Biochemist: The target is a GIY-YIG domain-containing protein from Bacilli, and the binder is a nanobody.
Target sequence: MIAMNPLIREKLLLLPELPGCYLMEDLSGNVISVGKAKRLKRRVHSYFTGMHHPKTAKLVSEISNFTFIVTSSNVDALILEMHLIKRYRPKFNRLLKDDISSHPD
Starting nanobody: QVQLQESGGGLVQAGGSLRLSCAASGTDISDDIAGWYRQAPGKEREFVATIISDSLLLYADSVKGRFTISRDNAKNTVYLQMNSLKPEDTAVYYCAVLLLGRHPRLYWGQGTQVTVSS

Here is the predicted structure of the unmutated complex.
């Protein structure tokens, strides 16, 4: 069951179809995953719909909030993503480091 | 508590220059990611520039070579130097700061109008 978190539902409506990065937070506010997208709205919505591989499902079960930032291109999103991963060293980016499919876009 | 105050907008002729300022209060933004966005009437807000670090600057293709983002940590202020302005640069310009603390938070300024006449 996807928990009905009104904050998540409201923020999902605000996501644009633009490239950028997102930061997933757990209940304590810790950054647990950072990702990039060519289309932020499509990518972030996908975490809260459909089936997920077991590793991604574990991540999704811990998400309580997210923040996003728009960039001009997918290349710029990649650069920003790398910087944010280095800064936060998120749990699920380390656990999924050898699996590029954790960032399909 | 955290506030971002833009200034420096105005009316300018094509080919002219403006310098936008974004003064932060309530927190030190020296180690954070700052950027500029703009929104023309009837359009979505679009990315202009980001300063990730002093050596890592990102720009929209439409402004490369004309705009420069910079930061003065002593003044807790982010700048956007806009040269060779064109009528299509007309928009409300917004400062944004992603505070990189334990709980990352994105803050926005109120916006400053830039109008470039032909």
């Amino acid at each position: 069951m996807i928990a009905m978190n009104p904050l998540i539902r409201e923020k999902l409506l605000l996501l644009p179809e633009l490239p950028g990065c997102y930061l997933m937070e757990d209940l304590s506010g810790n950054v647990i995953s950072v990702g990039k997208a060519k289309r932020l709205k499509r990518r972030v919505h996908s975490y809260f719909t459909g089936m997920h591989h077991p590793k991604t499902a574990k991540l999704v079960s811990e998400i309580s909030n997210f923040t996003f930032i728009v960039t001009s291109s997918n290349v710029d999103a990649l650069i920003l993503e790398m910087h944010l991963i280095k800064r936060y060293r998120p749990k699920f980016n380390r656990l999924l480091k050898d699996d590029i499919s954790s960032h399909p876009d | 508590q955290v506030q971002l105050q833009e200034s420096g907008g105005g009316l300018v002729q094509a080919g002219g220059s403006l310098r936008l300022s974004c003064a932060a209060s309530g927190t030190d933004i020296s180690d954070d990611i700052a950027g500029w966005y703009r929104q023309a009437p009837g359009k979505e807000r679009e990315f202009v520039a980001t300063i990730i670090s002093d050596s890592l600057l990102l720009y929209a293709d439409s402004v490369k070579g004309r705009f420069t983002i910079s930061r003065d940590n002593a003044k807790n202020t982010v700048y956007l130097q806009m040269n060779s302005l064109k009528p299509e640069d007309t928009a409300v310009y917004y400062c944004a700061v992603l505070l990189l603390g334990r709980h990352p938070r994105l803050y926005w300024g109120q916006g400053t109008q830039v109008t470039v006449s032909s």
Every structure and every verdict on binding here is computed, coming from a model's judgment of the interface and not from a measurement.

Biochemist: Counting straight along the chain, Leu58 sits in the nanobody's CDR2. True or false: relative to the parent, here the starting design, L58V is predicted to favor binding to the target.

Structural biologist: False; it is predicted to disfavor binding, and by a large margin. In the parent, Leu58 packs against the target's Asp76, on a helix. With Val58 the model no longer settles on a reliable pose, so its new contacts can't be read. Valine is shorter, and my inference is that it fills this spot less well. The parent stands.

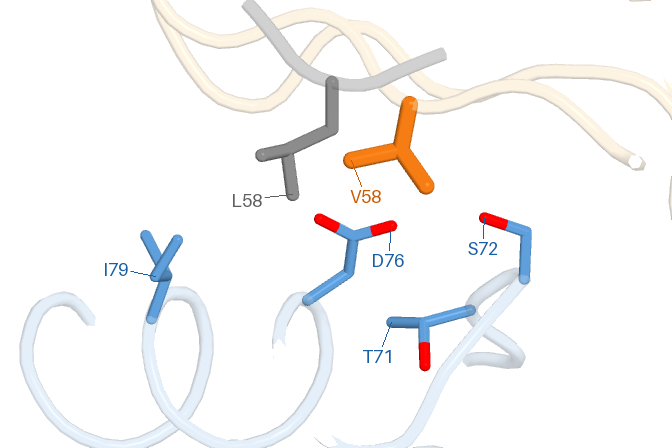
Close-up of L58V, with the old side chain in gray, the new one in orange and the target's Thr71, Ser72, Asp76 and Ile79 in blue. Dashes in these pictures mark polar contacts in a single prediction; a bond that most other predictions lack is treated as absent in the text.

Biochemist: Next is a double edit, I52S/L100W, touching CDR2 and CDR3. Is the binder predicted to be improved by it?

Structural biologist: It appears not; predicted binding worsens greatly. The parent's Ile52 packs on the target's Leu80 and His83, while Leu100 packs on Tyr88 and its backbone hydrogen-bonds to Arg87. The model can't place the variant with confidence. Serine is small and polar where the parent has a greasy side chain, and tryptophan is far bulkier than leucine, so either change could plausibly hurt. The trial can't separate them, and the parent is kept.

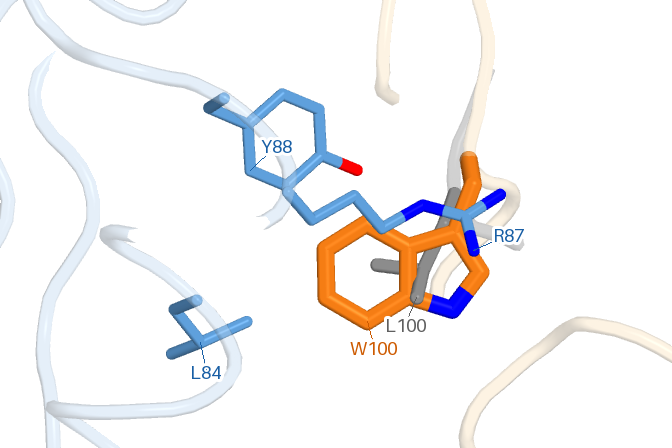
Close-up of L100W, with the target's Leu84, Arg87 and Tyr88.

Biochemist: G101W/P104H changes two neighbors in CDR3. Is this variant worth pursuing for binding, going by the predictions?

Structural biologist: No, it is expected to bind much worse. Gly101 offers its backbone to the target's Tyr88 in a hydrogen bond. Pro104 packs among Leu23, Glu25, Val31 and Tyr88, and its backbone hydrogen-bonds to Thr67. None of that can be confirmed in the variant, whose pose is unreliable. Glycine has no side chain, so the bulk of tryptophan may be one problem, but histidine in place of proline could be another. Neither edit is carried forward.

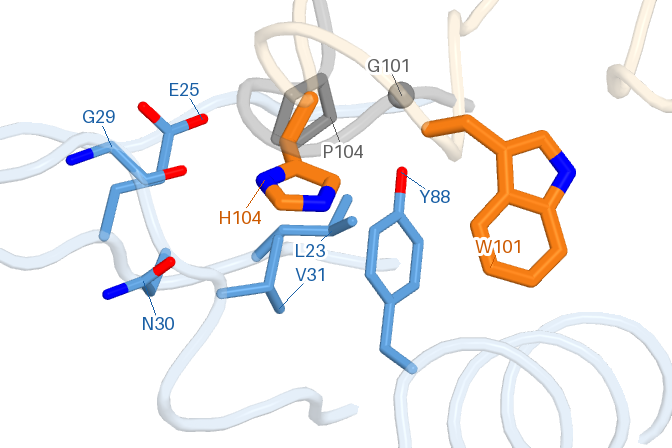
Close-up of G101W/P104H, with the target's Leu23, Glu25, Gly29, Asn30, Val31 and Tyr88.

Biochemist: Staying in CDR3, does H103F/R105V leave predicted binding intact?

Structural biologist: No, it is predicted to impair binding badly. In the parent, the His103 side chain hydrogen-bonds to the backbone of the target's Gly29 and packs on that residue, and Arg105 forms a salt bridge with the target's Glu25. Phenylalanine can't make the hydrogen bond and valine can't make the salt bridge, so lost polar contacts are a reasonable inference. How much each edit contributes stays open, and the variant has no dependable pose. The parent is unchanged.

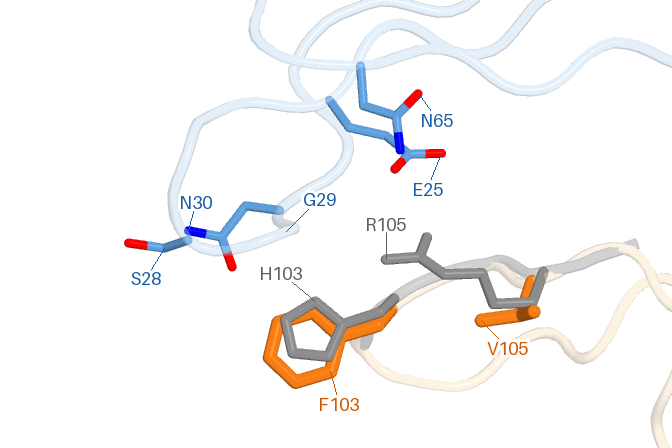
Close-up of H103F/R105V, with the target's Glu25, Ser28, Gly29, Asn30 and Asn65.

Biochemist: L56F/L98F puts a phenylalanine in CDR2 and another in CDR3. Does the model expect this variant to bind the target more tightly than the parent does?

Structural biologist: No, far less tightly. Leu56 packs on the target's Ile79 in the parent, whereas Leu98 only grazes Leu23 and Thr67. Both replacements stay hydrophobic, so loss of greasiness isn't the issue. The added bulk of the rings may be, though the model gives no trustworthy pose to check that against, and the two edits can't be told apart. The parent holds.

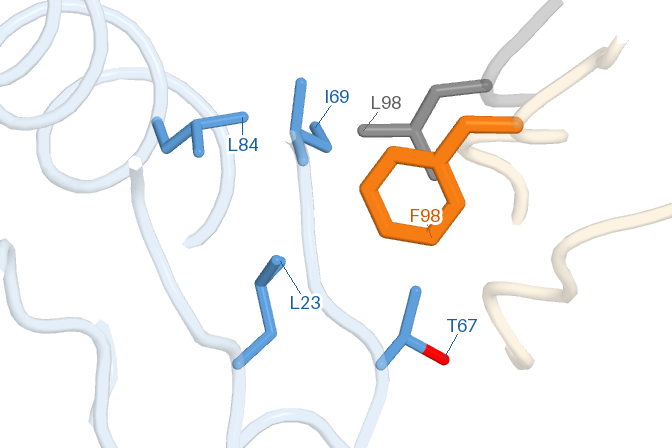
Close-up of L98F, with the target's Leu23, Thr67, Ile69 and Leu84.

Biochemist: I33V/L99I makes two conservative swaps, in CDR1 and CDR3. Is the nanobody predicted to be a worse binder after it than the parent is?

Structural biologist: No, it is predicted to bind better. Ile33 makes only slight contact with the target's Ile69, Leu80, His83 and Leu84, while Val33 packs properly on Leu80. Residue 99 brushes Tyr88 both before and after. The slimmer valine may settle better against Leu80, but with the edits made together, the gain can't be assigned to either. Val33 and Ile99 both go into the new parent.

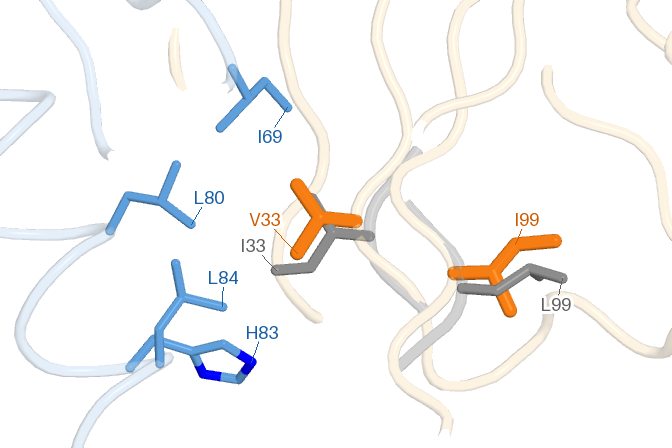
Close-up of I33V/L99I, with the target's Ile69, Leu80, His83 and Leu84.

Biochemist: On that new parent, true or false: I52V/G101Y is predicted to favor binding to the target.

Structural biologist: False; it is predicted to disfavor binding strongly. Ile52 still packs on the target's Leu80 and His83, and the Gly101 backbone still hydrogen-bonds to Tyr88. The variant's pose is too uncertain to show what replaces them. Ile52 loses only a little bulk, whereas Gly101 gains a large aromatic side chain. That makes tyrosine the likelier culprit, but this is inference, not something the trial isolates. Both edits are dropped.

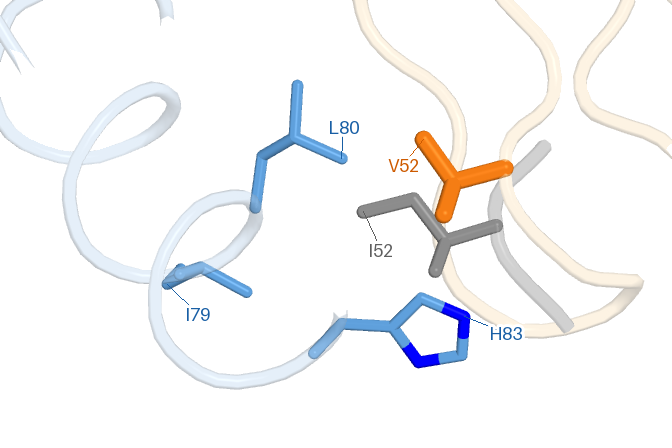
Close-up of I52V, with the target's Ile79, Leu80 and His83.

Biochemist: L100F is a single edit in CDR3. Is the binder improved by it, as far as the model can tell?

Structural biologist: It appears not; predicted binding worsens sharply. In this parent, Leu100 packs against the target's Leu84, Arg87 and Tyr88, with its backbone hydrogen-bonded to Arg87. Phe100 leaves the model without a confident placement. Since nothing else changed, the penalty belongs to this swap. Phenylalanine is just as greasy, so I infer that its larger, flat ring suits the site less well than leucine does. Leu100 stays.

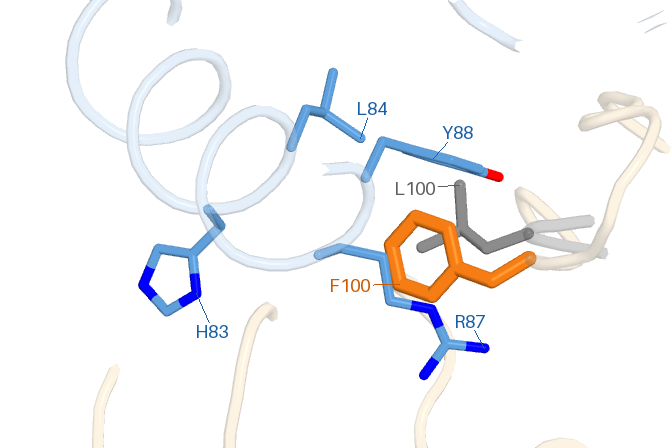
Close-up of L100F, with the target's His83, Leu84, Arg87 and Tyr88.

Biochemist: Back in CDR2, is the L56V variant worth pursuing for better predicted binding?

Structural biologist: Not for binding; it is predicted to be about the same. Leu56 packs on the target's Ile79, and the shorter Val56 just touches it. The contact thins, yet the prediction hardly moves, which suggests that this packing contributes little by itself. With no gain to bank, the parent keeps Leu56.

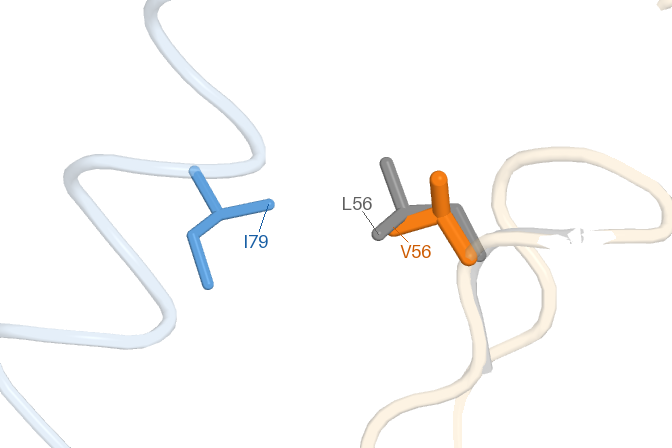
Close-up of L56V, with the target's Ile79.

Biochemist: L98K/L100R brings two positive charges into CDR3. Does it leave predicted binding intact?

Structural biologist: No, it is predicted to impair binding severely. Leu98 packs on the target's Ile69, and Leu100 on Leu84, Arg87 and Tyr88. Lysine and arginine would put charge where the parent has greasy contacts, and Arg100 would also come near the target's own Arg87, so burial and repulsion are both plausible costs. The model commits to no pose, and the edits' effects can't be split. Neither is adopted.

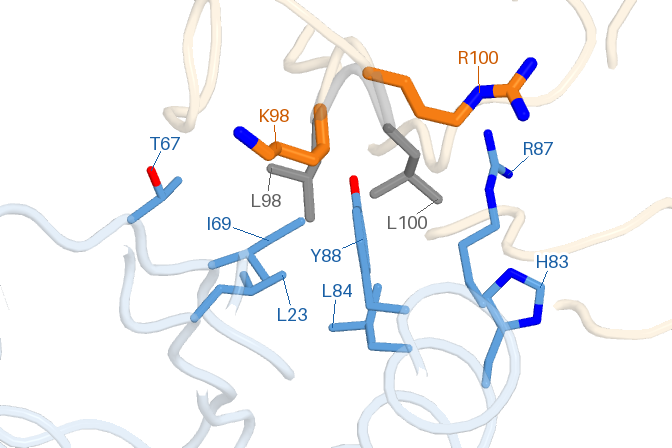
Close-up of L98K/L100R, laid onto the earlier design's pose, with the target's Leu23, Thr67, Ile69, His83, Leu84, Arg87 and Tyr88.

Biochemist: P104E acts alone in CDR3. Is it predicted to bind the target more tightly than the parent does?

Structural biologist: No, much less tightly. Pro104 packs on the target's Leu23, Val31 and Tyr88, and its backbone hydrogen-bonds to Thr67. Glutamate is charged, and placing it in this largely greasy setting, with the target's Glu25 nearby, is probably unfavorable. The pose is unreliable, so the new contacts are unknown, but the penalty does trace to this one edit. Pro104 remains.

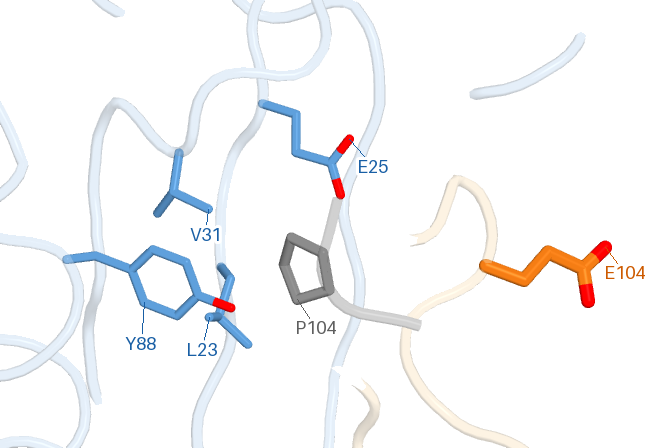
Close-up of P104E, laid onto the earlier design's pose, with the target's Leu23, Glu25, Val31 and Tyr88.

Biochemist: L56Y/G101E pairs a CDR2 edit with a CDR3 one. Is this a worse binder, by prediction, than the parent is?

Structural biologist: Yes, it is predicted to bind far worse. Leu56 packs on the target's Ile79, and the Gly101 backbone hydrogen-bonds to Tyr88. The model finds no firm pose for the variant. Position 56 tolerated valine, but tyrosine is much larger, so that result doesn't clear it. Glu101 adds both bulk and charge where there was no side chain at all. Either could be responsible, and the parent stays put.

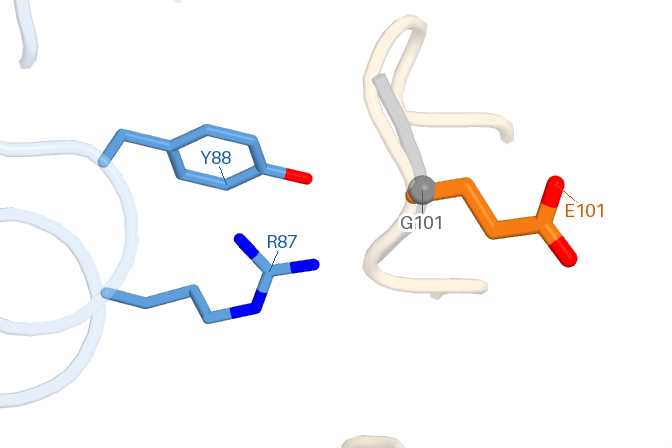
Close-up of G101E, with the target's Arg87 and Tyr88.

Biochemist: True or false: relative to the parent, D31E/P104M is predicted to favor binding to the target. Asp31 is in CDR1, Pro104 in CDR3.

Structural biologist: False; binding is predicted to suffer heavily. Asp31 has no steady contact with the target, and glutamate keeps its charge. Pro104 has the packing on Leu23, Val31 and Tyr88 and the backbone hydrogen bond to Thr67. Suspicion therefore falls on P104M, perhaps because methionine is floppier than the rigid proline, but the pairing leaves that unproven and the pose is not dependable. The parent carries on.

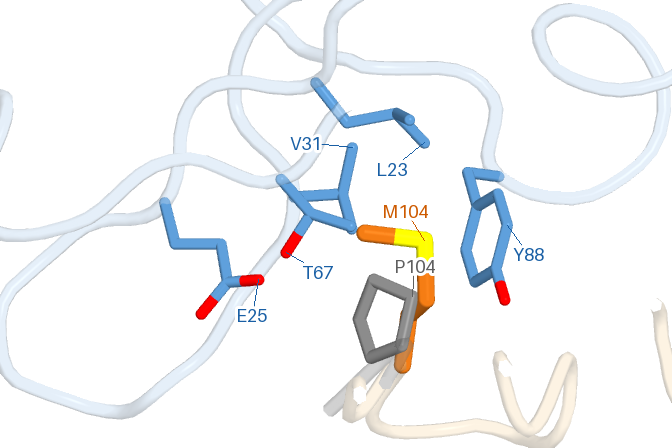
Close-up of P104M, with the target's Leu23, Glu25, Val31, Thr67 and Tyr88.

Biochemist: R105D reverses the charge at a CDR3 position that forms a salt bridge with the target's Glu25. Is the binder predicted to be improved by it?

Structural biologist: It appears so. The salt bridge goes, and Asp105 merely skims Thr67. Nearby, the His103 side chain gives up its hydrogen bond to the Gly29 backbone and makes one to Glu25 instead, while the two backbones at His103 and Gly29 now bond to each other. There are losses too: the Leu100 backbone bond to Arg87 and Pro104's packing on Tyr88. Perhaps removing Arg105 frees Glu25 for His103, but the contacts don't clearly account for the gain. Asp105 joins the parent.

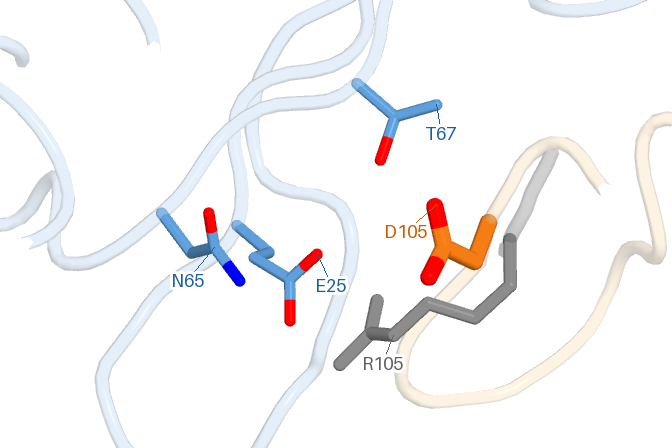
Close-up of R105D, with the target's Glu25, Asn65 and Thr67.

Biochemist: Is R102Y, also in CDR3, worth pursuing for predicted binding?

Structural biologist: No, it is predicted to bind much worse. Arg102 packs on the target's Gly29. Tyr102 hydrogen-bonds to Asn30 instead, and Pro104 picks up packing on Glu25. On paper that looks like a fair trade, so the contacts don't explain the size of the drop. Losing arginine's positive charge may matter, but that is only a guess. Arg102 is retained.

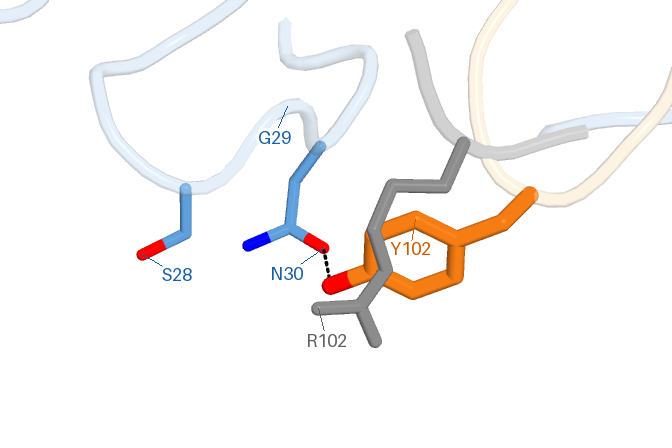
Close-up of R102Y, with the target's Ser28, Gly29 and Asn30.

Biochemist: Does I52M/D105E, one edit in CDR2 and one in CDR3, leave predicted binding intact?

Structural biologist: No, it is predicted to weaken binding greatly. Met52 packs on the target's Leu80 and His83 just as Ile52 does. Glu105 loses the faint touch on Thr67 that Asp105 had, His103 loses its hydrogen bond to Glu25, and Pro104 gains packing on Glu25. Glutamate is longer than aspartate with the same charge, so crowding near His103 is possible. Still, the edits came together and neither can be singled out. The parent is kept.

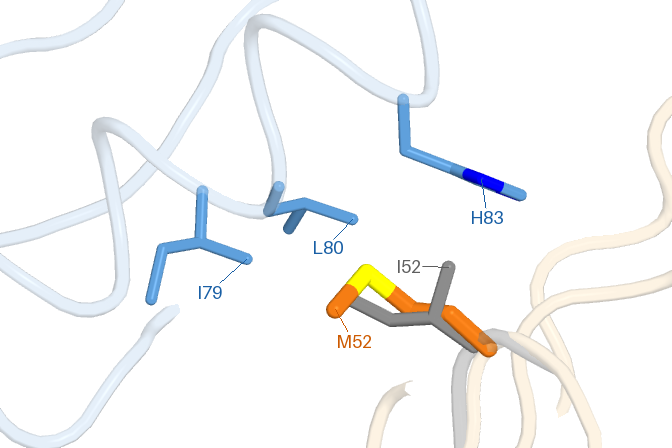
Close-up of I52M, with the target's Ile79, Leu80 and His83.

Biochemist: S53T/I99R changes CDR2 and CDR3 at positions with no steady target contact in the parent. Is it predicted to bind the target more tightly than the parent does?

Structural biologist: Yes, more tightly. Thr53 now lightly touches the target's His83, while Arg99 still has no steady contact. That is little to explain a gain. An exposed arginine may simply be more comfortable in water than an exposed isoleucine, but this is inference, and the two edits aren't separated. Both enter the parent.

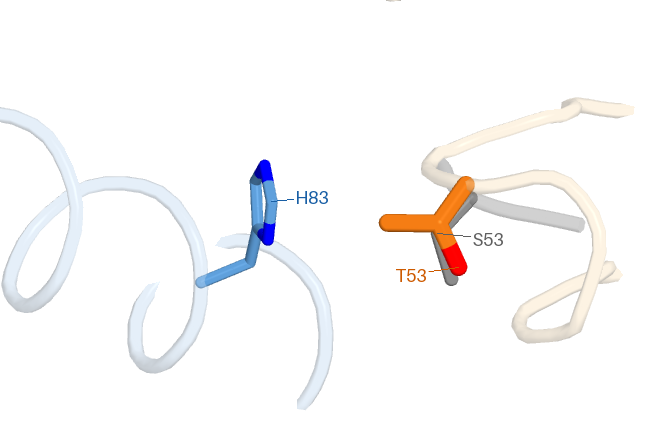
Close-up of S53T, with the target's His83.

Biochemist: Which design ends up as the overall best?

Structural biologist: This last one, which is predicted to be far better than the start. It carries I33V, S53T, L99R and R105D relative to the starting nanobody.
Best design: QVQLQESGGGLVQAGGSLRLSCAASGTDISDDVAGWYRQAPGKEREFVATIITDSLLLYADSVKGRFTISRDNAKNTVYLQMNSLKPEDTAVYYCAVLRLGRHPDLYWGQGTQVTVSS

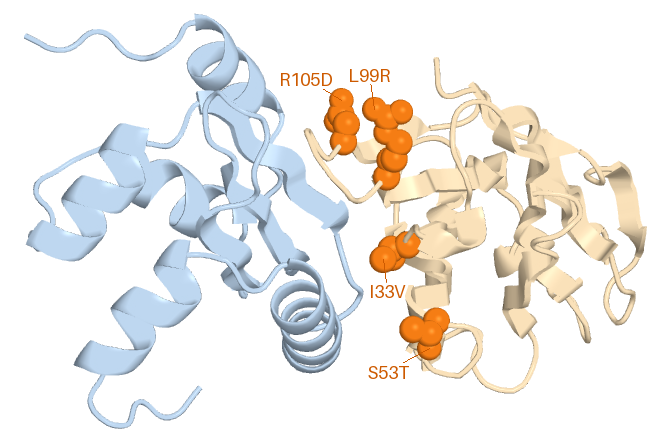
The whole complex, target in pale blue and nanobody in pale orange, with the side chains that differ from the start shown as orange spheres.

Biochemist: So what does this target want from a binder?

Structural biologist: The predictions favor compact, greasy side chains against its helices. Leu100, facing Leu84, Arg87 and Tyr88, is the clearest case: phenylalanine alone is heavily penalized, and tryptophan and arginine fare no better in pairs. Leu58, by Asp76 and Ile79, shouldn't shrink to valine. Ile52, on Leu80 and His83, looks worth keeping, though its replacements were only tried alongside other edits. Val33 packs on Leu80 and came in with a gain it shares.

Biochemist: And the rest of CDR3?

Structural biologist: Keep Pro104 against Leu23 and Val31; glutamate alone is costly there, and histidine and methionine did badly in company. Keep Gly101 too, since every larger residue tried there coincided with a steep loss, always with a partner edit. Arg102 is favored over tyrosine for reasons the contacts don't reveal. His103 appears useful for its polar contacts with Glu25 and Gly29, though its only replacement was paired. At 105, aspartate is favored over arginine, so a salt bridge isn't automatically an asset.

Biochemist: Where is there room to move?

Structural biologist: Leu56 accepts valine, while larger aromatics there are doubtful. Leu98, on Ile69, is best left greasy and no bigger, with the caveat that its edits were paired. Positions 53 and 99, at the margin, took threonine and arginine together with a predicted gain. Tyr37 and Phe47, which contact the strand and loop around Val70, Thr71 and Ser72, were never varied, so their importance is only suggested. Above all, avoid adding bulk or charge where the fit is already close.